# Substitutions in a minibinder against a plasmid stabilization protein

The target is a plasmid stabilization protein from Hyphomicrobiales.

Target sequence: MNYAVSFAPTATADLEEVFDYIAGNSGEQIARNYVAEIYRYCLGLDTFPHRGTGRDDLLPGLRLVGFKHQATIAFLIEDTNVFIIRVFYGGRDIRFSDE

Starting binder sequence: MKNPRAVRMVRRLLEKGDPDSIEFALVMAAALDPELRPEALRAADRIAAKIDRGEPLSPEDREEARRLIEKLERRARQ

Computed backbone of the complex, before any changes:
Amino acid sequence: MNYAVSFAPTATADLEEVFDYIAGNSGEQIARNYVAEIYRYCLGLDTFPHRGTGRDDLLPGLRLVGFKHQATIAFLIEDTNVFIIRVFYGGRDIRFSDE
Amino acid sequence: MKNPRAVRMVRRLLEKGDPDSIEFALVMAAALDPELRPEALRAADRIAAKIDRGEPLSPEDREEARRLIEKLERRARQ
């Protein structure tokens, strides 16, 4: 069964920040490679998306999956949709909007 | 416009023109627009394979990337 994967504006903003951070510290080629891998991983959630840890306590339908020990991808599964909502990088506290 | 910062980044990557930037632009286009996704990912995969082999991009590869990213920009404006 294939799910439809989409990215919330918050997730694309997070990935832009990850890119800028890595590019500033390690160079643009490393940043491009790393962020492209995250995008490709997220797009691959169209099959078998029930990975990682369910966190319905934080948000109904929420799942968190780690990527290379450095990033956590937060996504929602609803029917046959996968919504990528946030990408947390560098072991930062996992928070969703307080507003 | 949907995802205006991300779409601008895609345009800048296409304009940079090196194979790695073009591949990344196509991966982003696939992520941003589900209708373009199959075509954009196939193009990105072909470019990635050429990079791995050290093979230069053809004019056809570059035209395909340009066309897809132009389509992304048009669709993002709705």
């Amino acid at each position: 069964m294939n799910y439809a994967v989409s990215f919330a504006p918050t997730a694309t903003a997070d990935l832009e920040e990850v890119f800028d951070y890595i590019a500033g510290n390690s160079g643009e080629q490393i940043a491009r490679n790393y962020v492209a891998e995250i995008y490709r991983y997220c797009l691959g959630l169209d099959t078998f998306p029930h990975r990682g840890t369910g966190r319905d306590d934080l948000l109904p339908g929420l799942r968190l999956v780690g990527f290379k020990h450095q990033a956590t991808i937060a996504f929602l599964i609803e029917d046959t949709n996968v919504f990528i909502i946030r990408v947390f990088y560098g072991g930062r506290d996992i928070r969703f909007s307080d507003e | 416009m949907k995802n205006p910062r991300a779409v601008r980044m895609v345009r800048r990557l296409l304009e940079k023109g090196d194979p790695d930037s073009i591949e990344f632009a196509l991966v982003m286009a696939a992520a941003l627009d589900p209708e373009l996704r199959p075509e954009a990912l196939r193009a990105a995969d072909r470019i990635a394979a050429k990079i791995d082999r050290g093979e230069p991009l053809s004019p056809e590869d570059r035209e395909e990337a340009r066309r897809l990213i132009e389509k992304l920009e048009r669709r993002a404006r709705q």

All structures and outcomes described here are computed predictions, not experimental measurements.

## Binder helix 2 and the N-terminal loop

Step 1, S21->Q + E23->D in binder helix 2, ranks worse than the starting design. Binder S21 only grazes target R32, whereas E23 forms a salt bridge with target R40. The variant has no reliable pose. The shorter aspartate may reach the arginine less easily, although the substitutions are not tested separately.

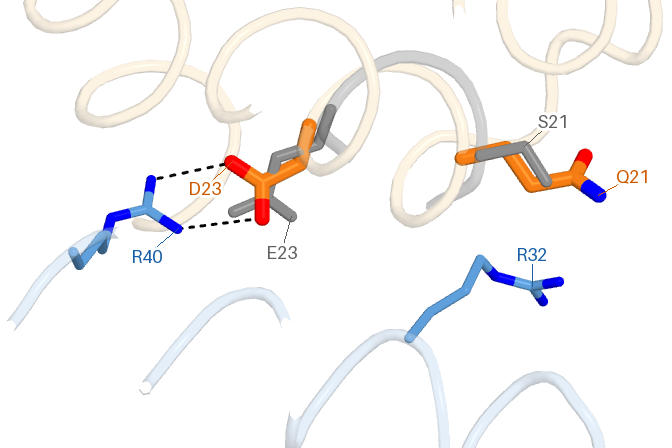
Binder S21->Q + E23->D near target R32 and R40, with old side chains in gray, new ones in orange and target residues in blue. In every panel, a dashed line is a polar contact in that particular model; the description keeps to bonds found in a majority of the models.

Step 2 combines N3->I + F24->N, in the N-terminal loop and helix 2, and is predicted to be neutral. I3 loses the hydrogen bond to target T12. F24 lies against target F19, R32, V35, A36 and Y39, while N24 keeps A36 and hydrogen-bonds to target N33 and R40. The binder shifts, and its R5 trades target E16 for target D20, so new contacts may offset the lost packing. The starting design remains the running best.

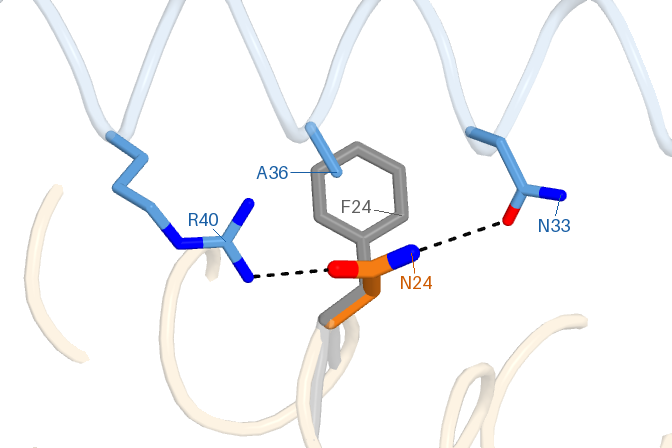
Binder F24->N with target N33, A36 and R40, the old binder superposed on the new pose.

In step 3, A31->I + L32->F in helix 2 comes out far behind in the prediction. Binder A31 nestles against target F7, Y39 and L43, while L32 hardly reaches target T12. The variant cannot be placed with confidence, plausibly because isoleucine overfills a space suited to a methyl group, though F32 may contribute.

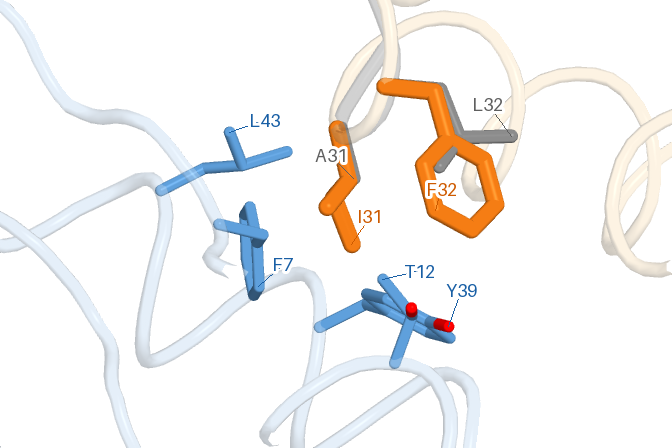
Binder A31->I + L32->F, overlaid on the earlier pose, with target F7, T12, Y39 and L43.

## Around target E16 and R40

Step 4, R5->V in helix 1, underperforms in silico. Binder R5 rests against target E16 and forms a salt bridge with it. Valine has neither the reach nor the charge for this pairing, which may explain why no dependable binding mode emerges.

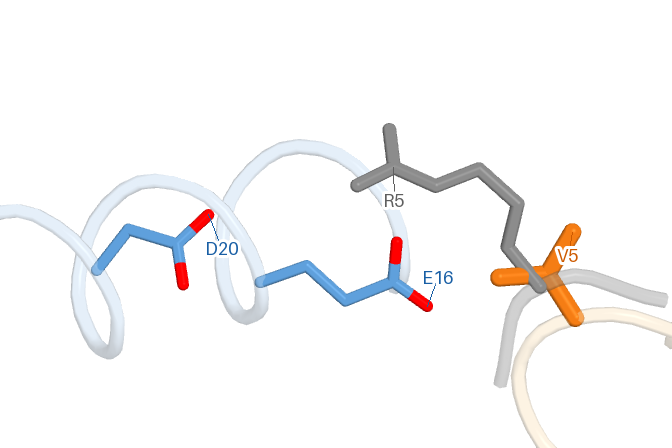
Binder R5->V beside target E16 and D20.

Step 5 introduces D45->Q in helix 3 and is predicted to be deleterious. Binder D45, like E23, pairs with target R40, and the variant's placement is uncertain. Glutamine can hydrogen-bond but is uncharged, suggesting that the negative charge matters here.

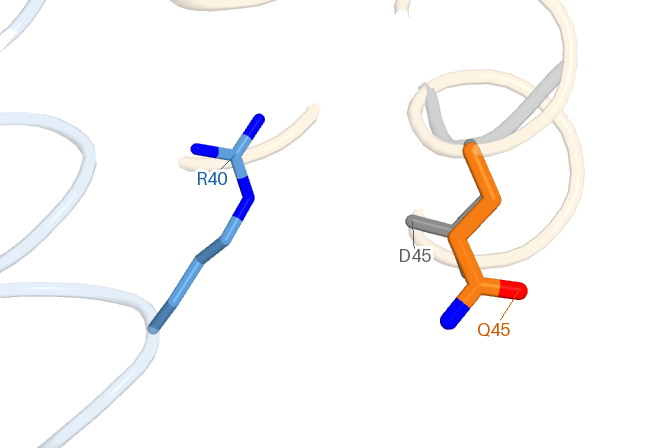
Binder D45->Q beside target R40.

In step 6, R5->V + D20->T, in helices 1 and 2, ranks worse. The substitutions remove the arginine paired with target E16 and the aspartate that touches and hydrogen-bonds to target Q29, leaving no credible pose. Because R5->V already underperforms alone, the threonine's effect is unresolved.

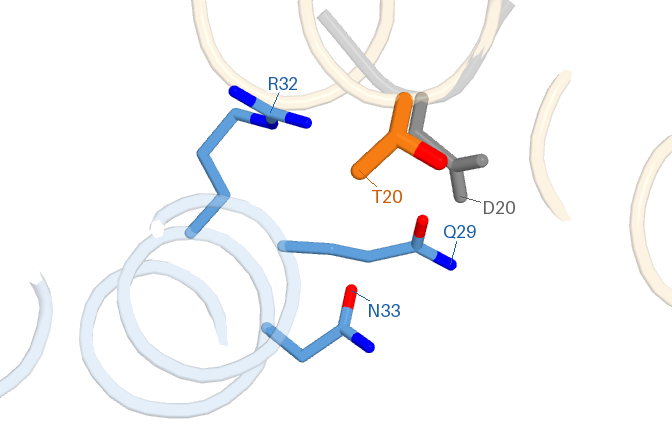
Binder D20->T with target Q29, R32 and N33.

Step 7, V27->E in helix 2, is predicted to be severely damaging. Binder V27 sits against target Y39 and R40, and the variant finds no well-defined position. Despite the nearby arginine, partly burying a carboxylate probably costs more than charge pairing could return.

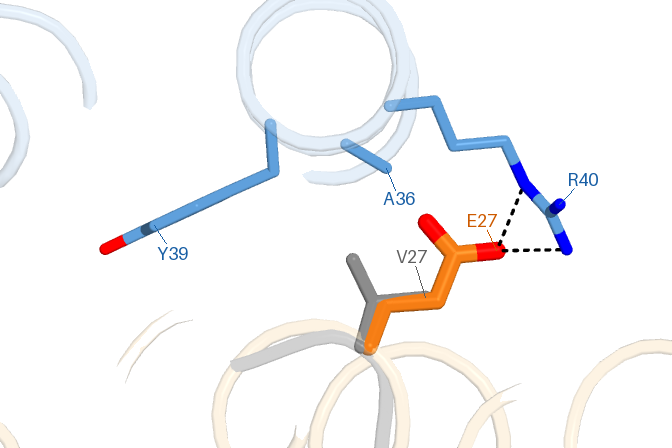
Binder V27->E with target A36, Y39 and R40.

With R5->Y in helix 1, step 8 comes out behind in the prediction. Tyrosine cannot reproduce the salt bridge to target E16, and the modelled complex is unreliable. As with valine, the missing positive charge is a likely cause, and bulk does not appear to replace it.

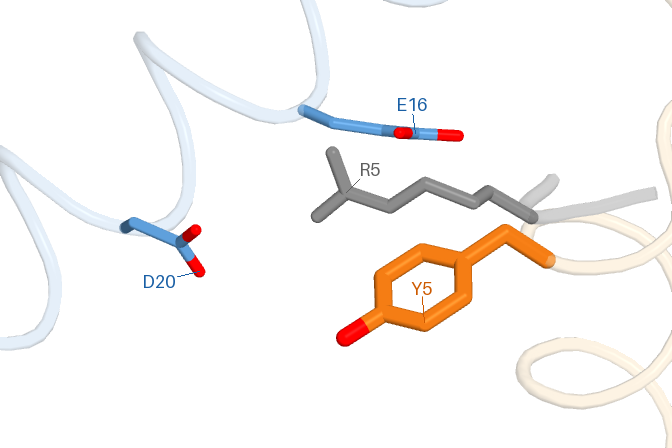
Binder R5->Y beside target E16 and D20.

## Binder helices 1 and 2 and their connecting loop

Step 9, M9->F + D18->E in helix 1 and the following loop, outperforms the starting design by a wide margin in silico and becomes the running best. Binder F9 keeps methionine's contact with target F19, now between aromatic rings. D18 only brushes target R32, but the longer E18 forms a salt bridge with it. Binder L13 and D20 also engage that arginine, while hydrogen bonds to target T12, E16 and Q29 disappear. Better packing and charge pairing may both help, but neither substitution can be credited alone.

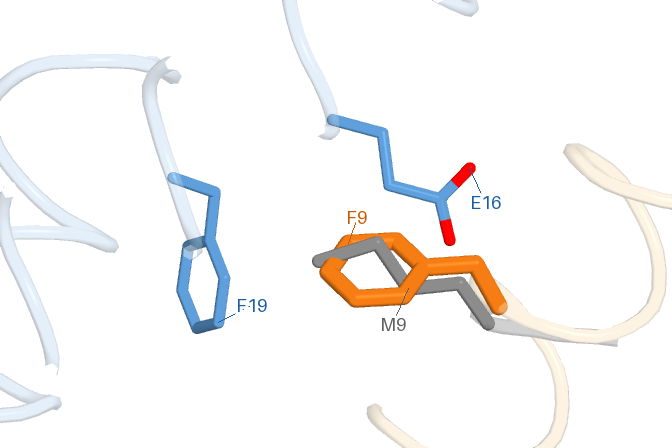
Binder M9->F with target E16 and F19.

On this background, step 10, R5->L in helix 1, ranks far worse. The salt bridge to target E16 gives way to a marginal touch, and binder L13 leaves target R32. Valine, tyrosine and leucine thus all point to a preference for positive charge here.

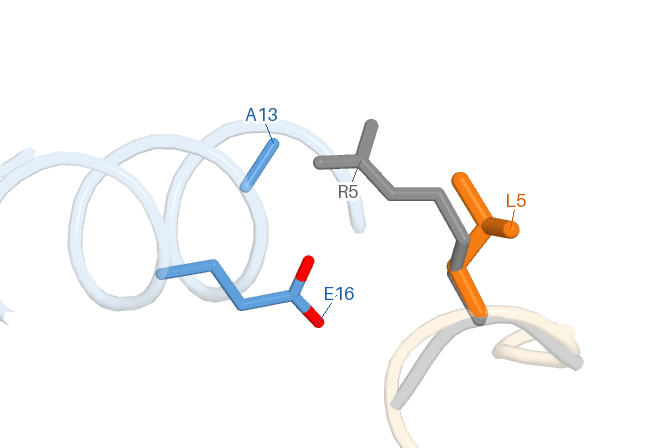
Binder R5->L with target A13 and E16.

Step 11, D20->S in helix 2, is predicted to be beneficial and is carried forward. A hydrogen bond to target R32 replaces aspartate's packing and salt bridge. Binder S21 switches from hydrogen bonding to packing against that arginine, L13 loses contact with it, and K16 no longer holds a like charge nearby. Binder F9 gains contact with target E16. The small serine may let this region settle in a way that outweighs the lost ion pair.

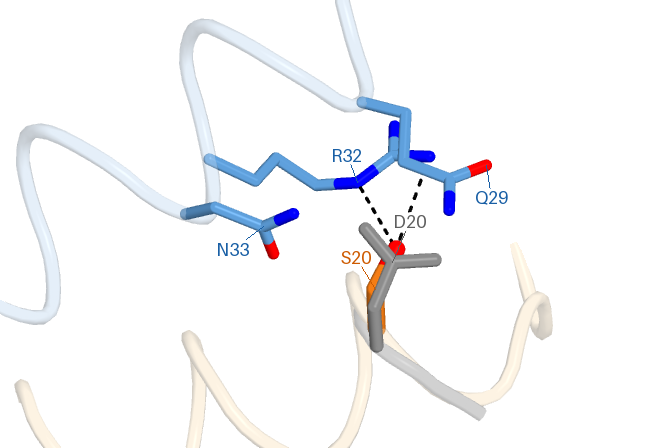
Binder D20->S with target Q29, R32 and N33.

In step 12, A31->L in helix 2 is predicted to be strongly deleterious. Binder A31 fits against target F7 and Y39, and the leucine variant yields no trustworthy pose. Together with step 3, this single substitution suggests there is little room beyond alanine.

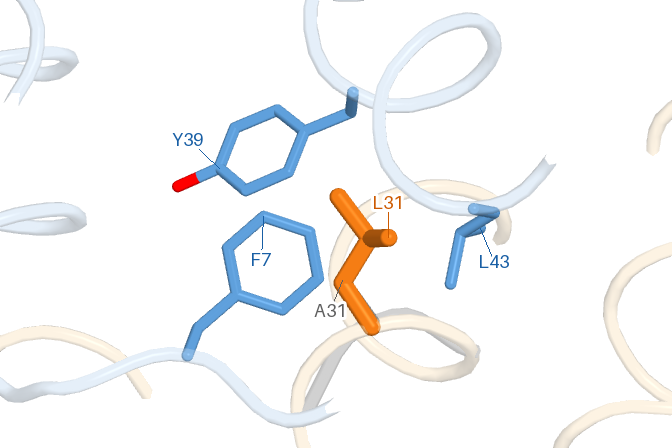
Binder A31->L, overlaid on the earlier pose, with target F7, Y39 and L43.

Step 13, F24->L in helix 2, comes out ahead in the prediction and joins the running best. L24 retains contact with target F19, R32, V35 and A36 but gives up Y39, and binder S20 now also leans on target R32. Leucine may fit this largely nonpolar patch more comfortably than the rigid ring, which step 2 also suggests is dispensable.

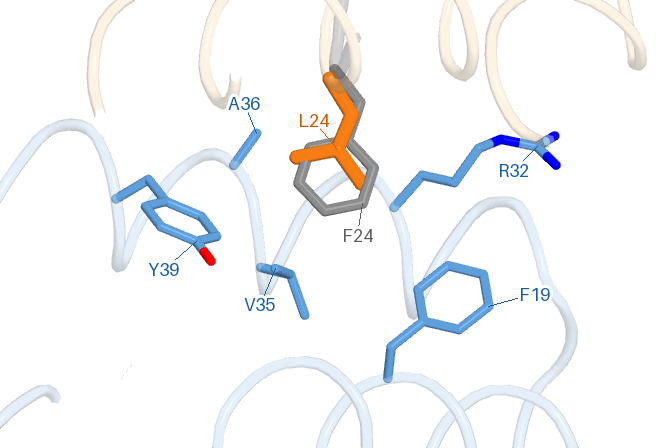
Binder F24->L with target F19, R32, V35, A36 and Y39.

## The target F19 patch and its polar surroundings

Step 14, R12->K in helix 1, is predicted to be tolerated but brings no gain and is not retained. Binder R12 forms a salt bridge with target E16, whereas K12 makes no persistent contact. The bridge may be expendable because binder R5 pairs with the same glutamate.

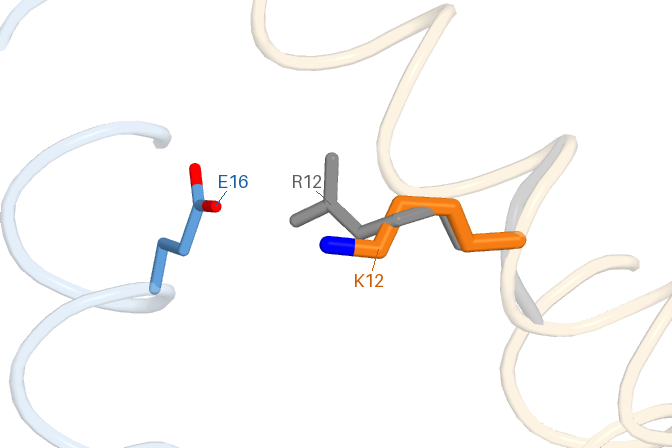
Binder R12->K beside target E16.

In step 15, F9->R + S20->E, in helices 1 and 2, underperforms heavily in silico. Binder R9 still touches target E16 and gains a salt bridge to target D20, but abandons target F19. Binder E20 lies against target Q29 and R32 without serine's hydrogen bond. Binder N3 and S21 lose their packing against target P9 and R32, respectively. The new ion pair apparently cannot repay these losses, though each substitution's share is unknown.

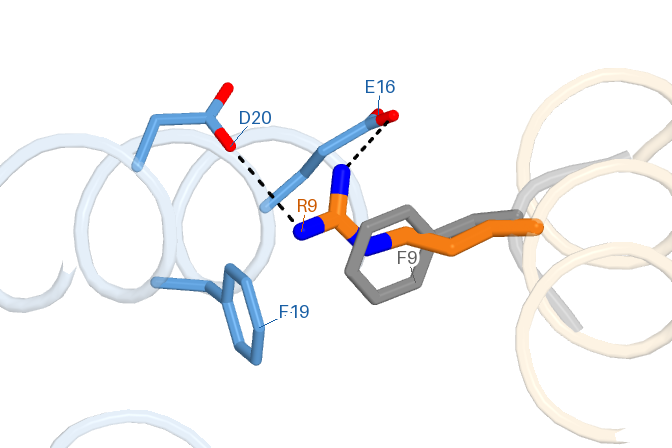
Binder F9->R with target E16, F19 and D20.

Step 16, F9->Y + A44->Y in helices 1 and 3, ranks worse. Unlike F9, Y9 only skims target E16 and F19. Y44 presses against target R40, which alanine scarcely reaches, and binder E23 loses its salt bridge there. The hydroxyl at position 9 or crowding at R40 could be responsible, despite added contacts with target A36 and Y39.

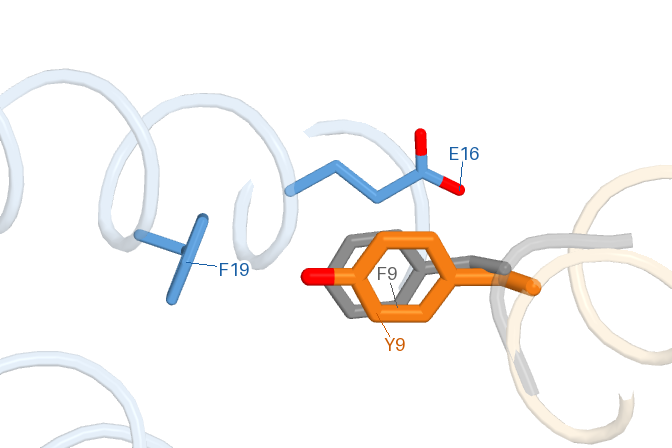
Binder F9->Y with target E16 and F19.

Step 17, K16->Q in helix 1, is predicted to be neutral, leaving the running best unchanged. Glutamine gives up lysine's salt bridge to target E28 and makes only glancing contact. Binder E18 also loses its bridge to target R32. In possible compensation, binder S21 exchanges packing for a hydrogen bond to that arginine, and R5 gains packing against target E16.

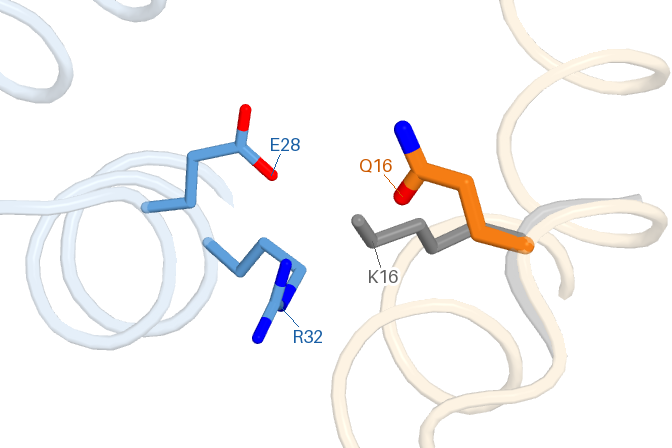
Binder K16->Q with target E28 and R32.

Step 18, L24->K in helix 2, ranks far worse. Binder L24 is surrounded by target F19, R32, V35 and A36, and the lysine variant cannot be reliably positioned. A positive charge is probably unwelcome on a nonpolar patch beside an arginine.

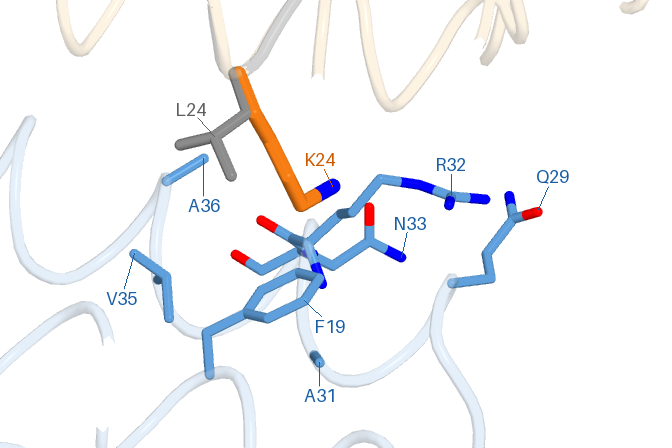
Binder L24->K, overlaid on the earlier pose, with target residues including F19, R32, V35 and A36.

## The interface as a whole

The best design overall comes from step 13 and carries M9->F + D18->E + D20->S + F24->L. It ranks far better than the start, and its interface is predicted with confidence.

Best binder sequence: MKNPRAVRFVRRLLEKGEPSSIELALVMAAALDPELRPEALRAADRIAAKIDRGEPLSPEDREEARRLIEKLERRARQ

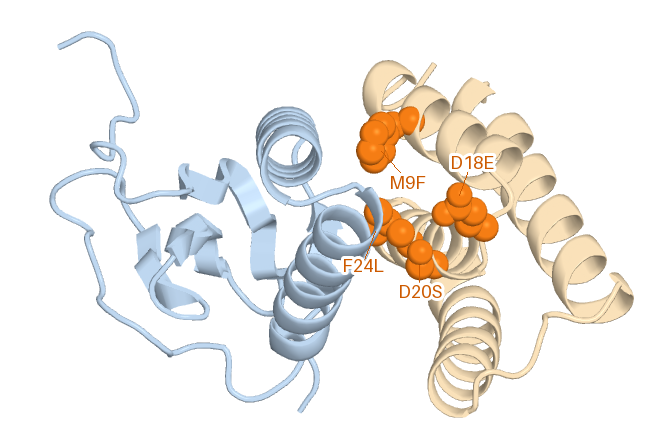
The whole complex, with the target in pale blue, the binder in pale orange and side chains that differ from the start as orange spheres.

The predictions favor a closely fitted nonpolar core. On the binder, this means leucine over phenylalanine at position 24, valine at 27 and methionine at 28 against target Y39, and a small alanine at 31 beside target F7. Phenylalanine at 9 appears to suit target F19, although its gain is seen only together with E18.

Around this core, they favor arginine at binder position 5 for target E16, aspartate at 45 and probably glutamate at 23 for target R40, and a small serine at 20 beside target R32. The salt bridges from binder R12 and K16 appear optional. The predictions argue against uncharged replacements at 5 or 45, extra bulk at 31, and charged side chains at core positions 24 and 27.